A minibinder against a DUF3795 domain-containing protein from Thermotogae

The target, a DUF3795 domain-containing protein, is represented by this sequence: MRAYCGIDCFRCPVYIATVNNDDKLREETAKKWSKEINLEITAKDLVCYGCKSSQTWKMCRDCPFVKCCKGKGLDNCGECDSYPCAEINKFLKNLPEESAFLDQVHKQRFPD

The starting binder has 94 residues: SKKILKEIQELIIEFNINKPESIKKTRKDLSKILKELEEDEEESASSRMKYLIKLIKQLISLLKNGNLDDPDDKWLIKKLSMFVYWHSDQIINN

Predicted starting complex, target first:
């Protein structure tokens, strides 16, 4: 599952643990990231059904690409007739996998 | 402080997660800029600025303590970098 900005949710342990109801993965991830980012994260905090859902991880809320795409009724930024806009270009500069995904979506939506 | 925030945005734009030298450079430069930002804001920092400072500290910690071969950590680095850029932009444009 791809986010509105092209990031692959299938690579996110929060999403994986949520959709599989995997409490062990959720707890392991909470312990690992709490240590690595010096922040108290509990397994209870790690719930995300993806940025297209009403239940996203607290860190992922208020994303401008979510707000923009929902306002325009788009499935991702690649479906926008103005893609690639200045904002998404800044984000994608060093993210070639995400850029390639959105470029392909755009070409399919707006051929020739 | 808008100048400092624009420098943060430029660091994120130039950051390349796939190059070890870029990771080291970004960690060091973010640490330096964070000190400048904290000195500039001191006791008067807004709640938005305090949240941005928290995000920057989290990104620095992850770049230092994370495993860059771990796809979970790479994913989180991408997300934290995006949010540091975005929250900086919100402060600059408000």
């Amino acid at each position: 599952m791809r986010a509105y900005c092209g990031i692959d949710c299938f690579r996110c342990p929060v999403y994986i643990a949520t959709v599989n109801n995997d409490d062990k993965l959720r707890e392991e991830t909470a312990k690992k990231w709490s240590k690595e980012i010096n922040l108290e994260i509990t397994a209870k905090d790690l719930v995300c059904y993806g940025c297209k859902s009403s239940q996203t991880w607290k860190m992922c809320r208020d994303c401008p690409f979510v707000k923009c795409c929902k306002g325009k009724g788009l499935d991702n930024c690649g479906e926008c007739d103005s893609y690639p806009c200045a904002e998404i270009n800044k984000f994608l500069k060093n993210l070639p996998e995400e850029s390639a995904f959105l470029d392909q979506v755009h070409k399919q939506r707006f051929p020739d | 402080s808008k100048k400092i925030l624009k420098e943060i945005q430029e660091l994120i734009i130039e950051f390349n997660i796939n190059k070890p030298e870029s990771i080291k450079k970004t960690r060091k430069d973010l640490s330096k800029i964070l000190k400048e930002l904290e000195e500039d804001e001191e006791e008067s920092a807004s709640s938005r600025m305090k949240y941005l400072i928290k995000l920057i500290k989290q990104l620095i910690s992850l770049l230092k303590n994370g495993n860059l071969d771990d796809p979970d950590d790479k994913w989180l680095i991408k997300k934290l970098s995006m949010f540091v850029y975005w929250h900086s932009d919100q402060i600059i444009n408000n």

The site has a largely hydrophobic middle, including target I7, W33, W57, M59, F65 and F91, against which the binder lays W75, L76, L80, M82 and F83 of its fourth helix. Around it, binder D70 and D72 pair with target K32, and binder K78 with target E98. The binder's third helix rests on target E36 and I37, and the end of its first helix and the following loop meet target K93 and N94.

All structures and binding changes described here are computed predictions, not observations. Each variant is compared with the parent sequence, the best design up to that point, and only improvements are carried forward.

The predicted effect of D73H/W75R on binding is unfavorable. In the parent's fourth helix, D73 hydrogen-bonds to target W33, and W75 lies against target I7, C12, W33 and W57. The variant cannot be placed reliably on the target. A charge among those nonpolar groups may be costly, but either mutation could be responsible.

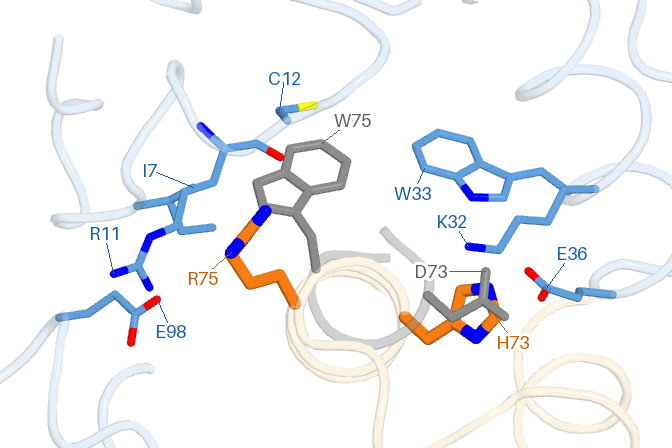
D73H/W75R, with old side chains in gray, new ones in orange and target residues, including I7, C12 and W33, in blue. Only one of the repeated predictions is pictured each time, with dashes for its possible hydrogen bonds; the text counts only contacts that most of the models share.

With W86Y, the model suggests, the binder may well hold the target much as before. W86, late in the fourth helix, touches target D62 and P64. The smaller tyrosine finds no lasting partner, the binder shifts, and its E14 loses a salt bridge to target K93. The contacts do not explain why this costs so little.

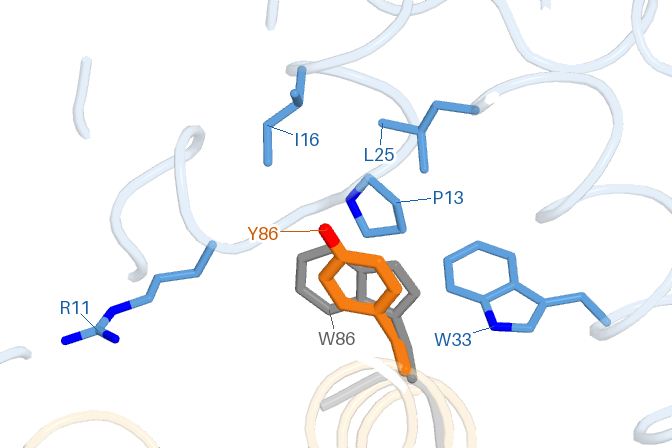
W86Y, with the old binder laid onto the new pose, near target R11, P13 and W33.

Modeling suggests that D70Y/F83Y greatly loosens binding. The first mutation removes the loop charge that pairs with target K32, and the second adds a hydroxyl to a ring lying on target M59, C60 and C63. No dependable binding arrangement emerges, and the two effects cannot be separated.

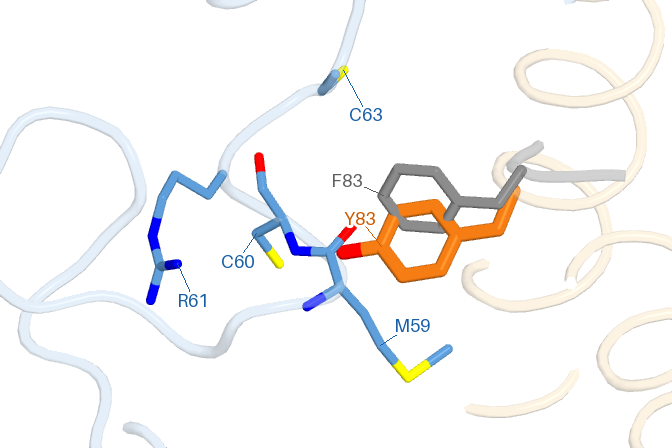
F83Y beside target M59, C60, R61 and C63.

The K78R mutant looks like a step backward in predicted binding. In the fourth helix, lysine lies along target L95 and forms a salt bridge with target E98. Arginine keeps the first contact but loses the bridge, and its charge sits near target R11, which probably repels it. Binder K79 also leaves target I7.

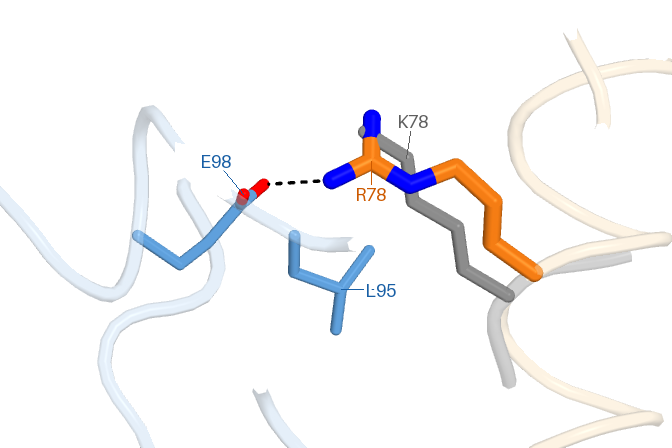
K78R beside target L95 and E98.

Introduced into this binder, D72S is a large predicted improvement. Near the start of the fourth helix, serine keeps the contact with target P13 and replaces the salt bridge to target K32 with a hydrogen bond. Binder D73 now pairs with that lysine, while binder I13 loses its packing against target K93. Thinning the acidic cluster of D70, D72 and D73 plausibly eases repulsion within the binder. D72S enters the parent sequence.

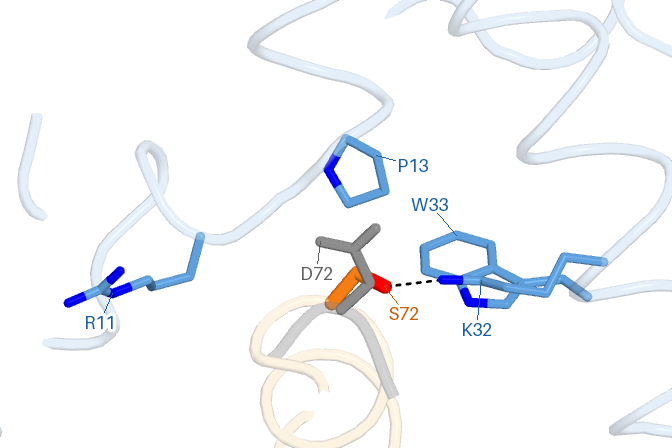
D72S among target R11, P13, K32 and W33.

The computed effect of L76H/F83L is strongly unfavorable. In the parent, L76 nestles against target W33, W57 and M59, and F83 against target M59, C60 and C63. The variant sits differently, with H76 on target F65 and F91, L83 only grazing target I7, R11 and C12, and contacts to target K93 and N94 lost. A polar histidine may suit the leucine's site poorly, though this pair does not isolate it.

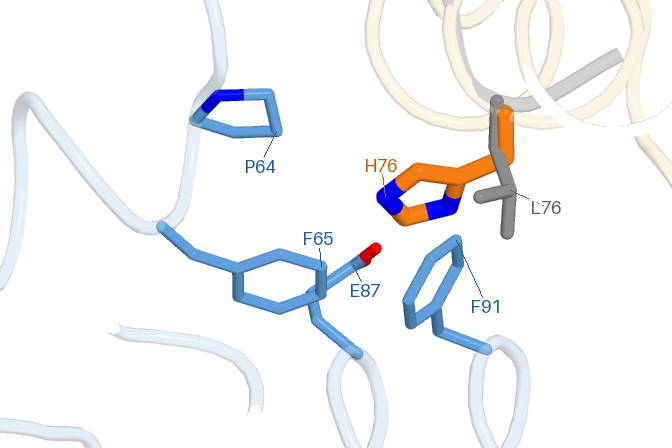
L76H, with the old binder laid onto the new pose, near target P64, F65 and F91.

With F83I, the binder is expected to bind about as well as its parent. Isoleucine retains only target M59 of the ring's three partners. Binder K78 gains a salt bridge to target E97 and binder K79 reaches target C60, perhaps offsetting contacts lost at target N94 and I37. The aromatic ring appears dispensable.

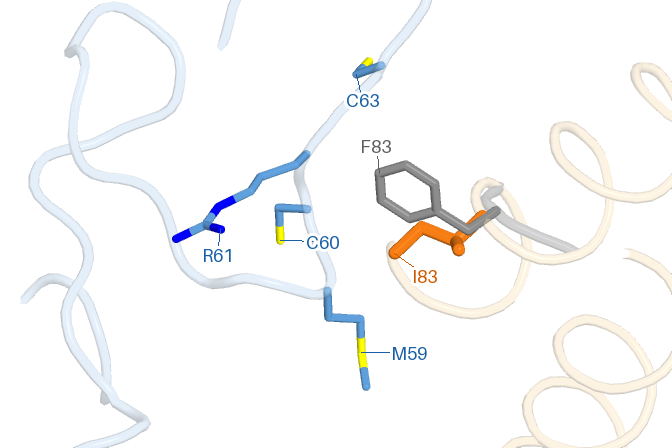
F83I beside target M59, C60 and C63.

The modeled complex suggests that W75I/I77F tightens binding. W75 spreads over target I7, R11, C12, W33, W57 and C60, whereas isoleucine touches just R11 and C12. Binder position 77 has no consistent target contact before or after. Binder K79 gains target C60, while binder E14 and N16 lose their hold on target K93 and N94. A smaller side chain might let the helix settle better, or F77 might support the fold, but the contacts do not decide the matter. Both mutations join the parent sequence.

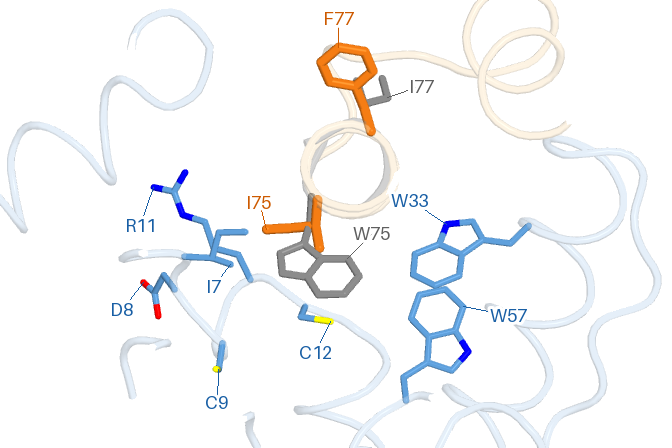
W75I/I77F with target I7, R11, C12, W33 and W57.

On this parent, W86Y looks neutral in the prediction. Tyrosine stays on target P64 and gives up target D62. Aromatic rings commonly stack well against proline, and the extra surface of tryptophan seems to add little.

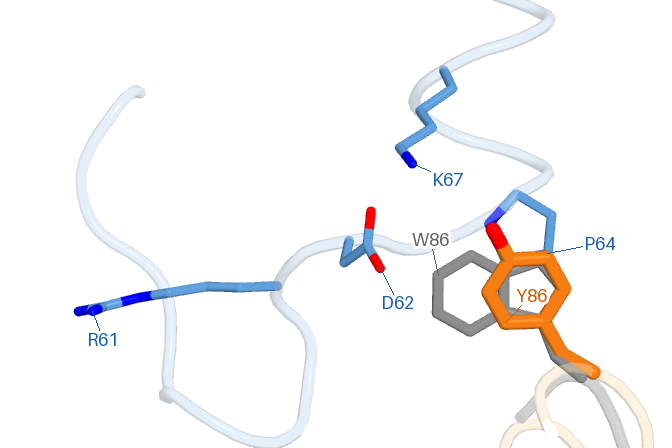
W86Y beside target R61, D62, P64 and K67.

Introduced into the fourth helix, V84I is predicted to be neutral for binding. Neither side chain steadily engages the target, which may be why an added methyl group matters little. Binder L76 gains target M59 and binder M82 gains target C63, while binder Y85 loses target F91.

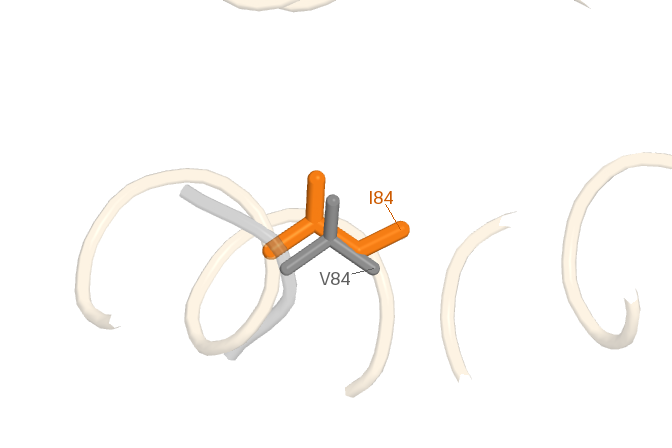
V84I, with no target residue close enough to be drawn.

For N18G/F83G, the computed effect is close to null. Loop position 18 has no stable target contact in either form, and glycine at 83 gives up the packing on target M59, C60 and C63. New contacts may compensate, as binder K74 pairs with target E97, binder M82 meets target C5, and binder H87 hydrogen-bonds to target D62. A side chain can look well seated without being essential.

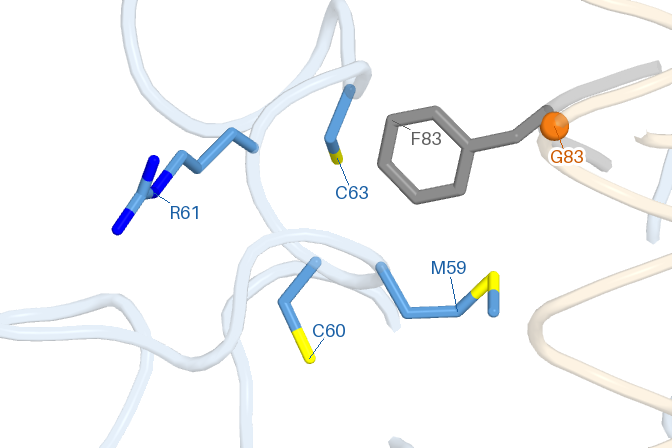
F83G beside target M59, C60 and C63.

With Q58E/D70E, the binder may well bind less avidly, according to the model. Position 58, in the third helix, still touches target I37, and the longer acid at 70 still pairs with target K32. Binder Y85 loses target F91, while binder N16 and M82 gain target N94 and C63, respectively. These changes offer no clear cause, although a charge beside nonpolar I37 is one candidate.

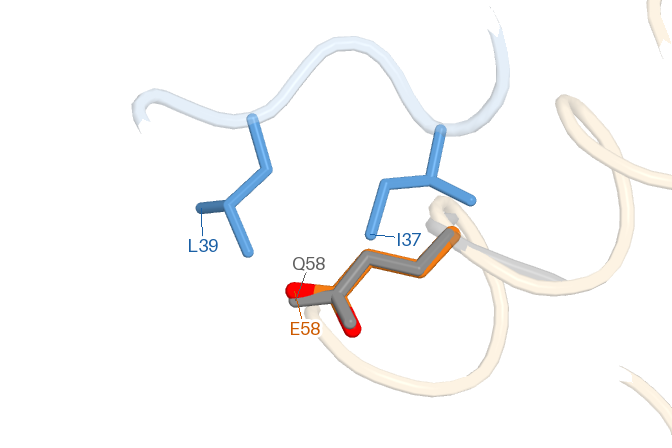
Q58E beside target I37 and L39.

The modeled complex suggests that F15I leaves binding essentially unchanged. Both residues at this loop position make a backbone hydrogen bond with target N94, an interaction that need not depend on the binder's side chain.

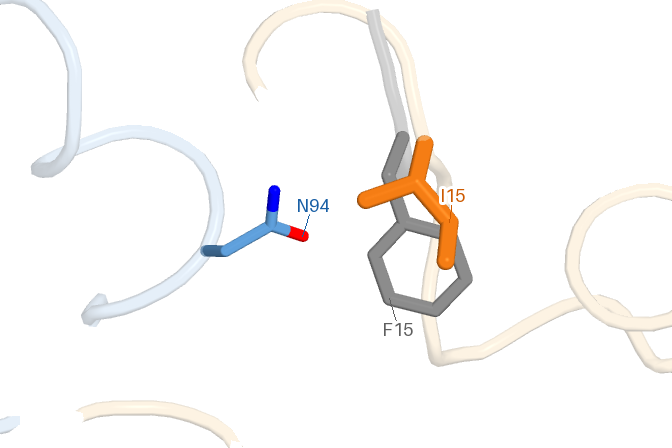
F15I beside target N94.

The I17N/D73Y mutant looks like a long step backward in predicted binding. In the parent, loop residue I17 only brushes target N94, whereas D73 forms a salt bridge with target K32 and a hydrogen bond with target W33. The variant has no trustworthy placement. The contacts point toward position 73, but the pair alone cannot establish that.

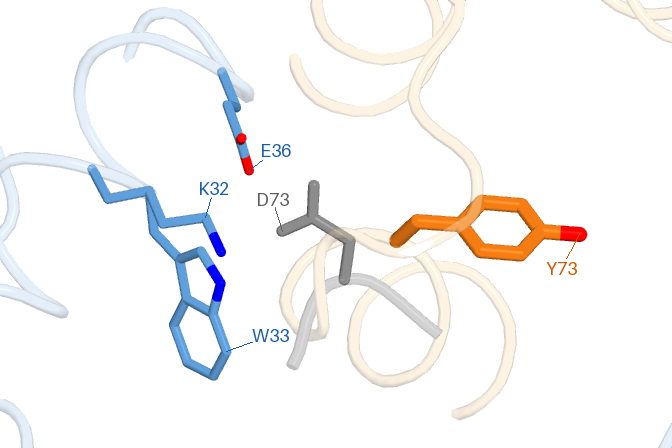
D73Y in the double mutant, laid onto the parent's pose, near target K32, W33 and E36.

Introduced into this binder, L76K is a severe predicted setback. Leucine fits against target W33 and W57, and with lysine no convincing complex forms. Burying a charge there probably costs too much lost hydration, a reading consistent with the earlier variant carrying polar histidine.

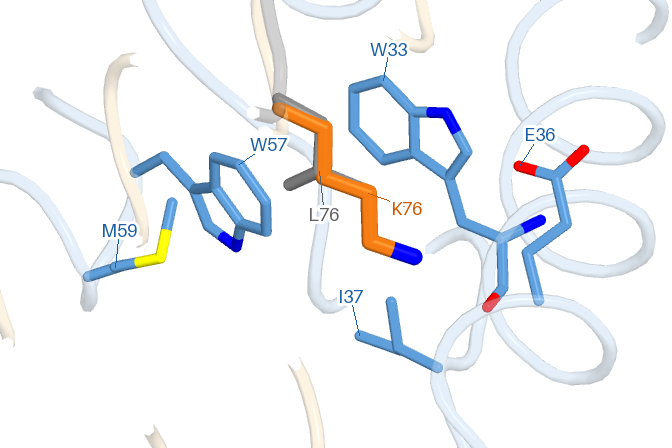
L76K, laid onto the parent's pose, near target W33, W57 and M59.

The computed effect of D73Y alone is strongly unfavorable. The binder again lacks a reliable placement, so this mutation is enough without I17N. Tyrosine is bulky and cannot replace the salt bridge to target K32. As D73H/W75R also hinted, a small acid seems to suit this position despite the nearby negative charge of target E36.

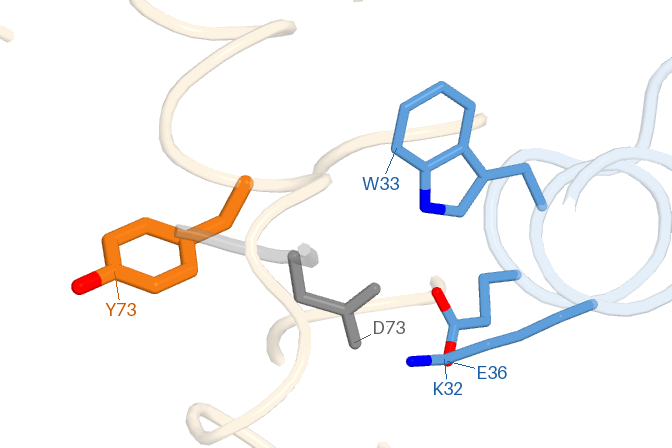
D73Y alone, laid onto the parent's pose, near target K32, W33 and E36.

With Q58S, the binder is predicted to bind more avidly. Serine keeps the contact with target I37, and binder K54, a helical turn away, now rests on target L39. A short, neutral side chain may let the third helix approach this nonpolar edge more closely than glutamine or glutamate allows. Q58S is carried forward.

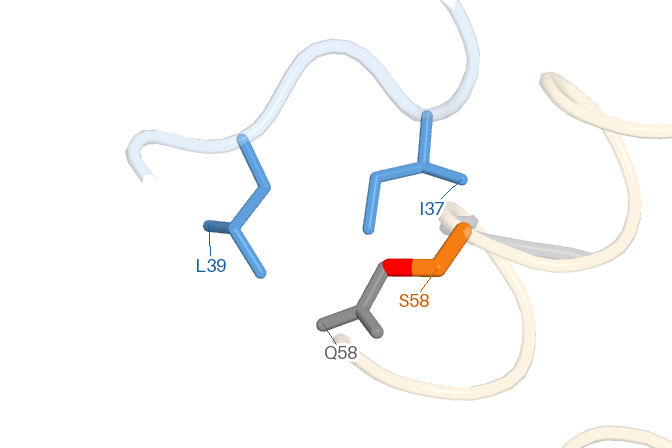
Q58S beside target I37 and L39.

The modeled complex suggests that K78N loosens binding. In this parent, lysine lies on target L95 and E98 and forms salt bridges with target E97 and E98. Short, neutral asparagine keeps only L95. Packing elsewhere is both gained and lost, and binder D89 approaches the like-charged target E87. Arginine also lost the pairing with E98, so both the charge and the shape of lysine probably matter.

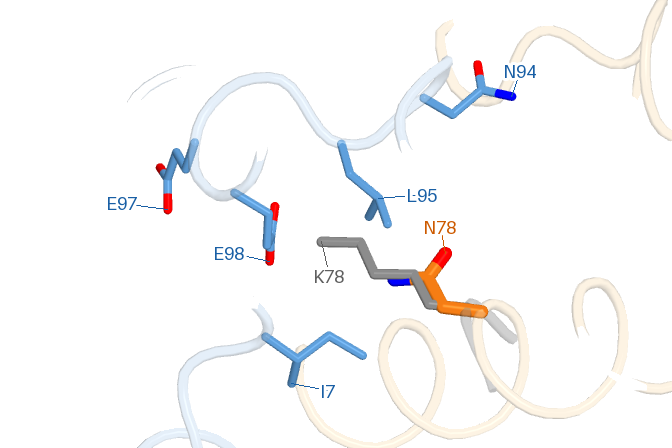
K78N beside target L95, E97 and E98.

The best design overall carries D72S/W75I/I77F/Q58S. It has a confidently modeled interface and is predicted to bind far better than the starting binder. Its sequence is: SKKILKEIQELIIEFNINKPESIKKTRKDLSKILKELEEDEEESASSRMKYLIKLIKSLISLLKNGNLDDPSDKILFKKLSMFVYWHSDQIINN

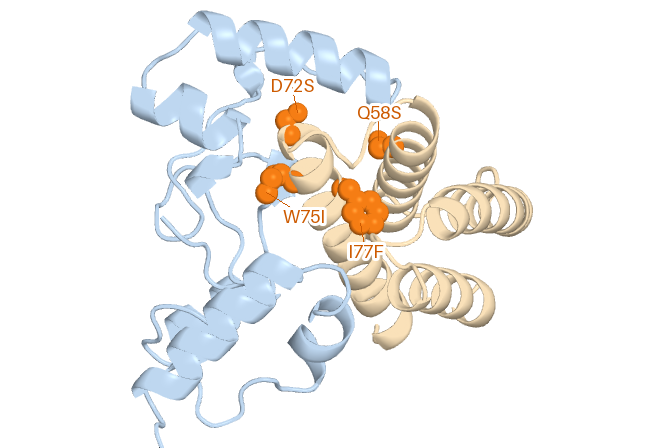
The whole final complex, with the target in pale blue, the binder in pale orange and side chains that differ from the start as orange spheres.

The predictions favor an interface carried by the binder's fourth helix, with a nonpolar leucine at 76 against target W33 and W57, an aspartate at 73 paired with target K32, and a lysine at 78 reaching target E97 and E98. They favor small, neutral serine at binder position 72, beside target P13 and K32, and at 58, beside target I37. Binder I75 and F77 are supported only as a pair, while positions 15, 83, 84 and 86 tolerate at least some substitution. The changes to avoid are a charged or probably any polar residue at 76, a bulky aromatic at 73, and replacements at 78 that forfeit its salt bridges. Arginine at 75, an acid at 58 and replacements for D70 also deserve caution, although each fared poorly only alongside another mutation.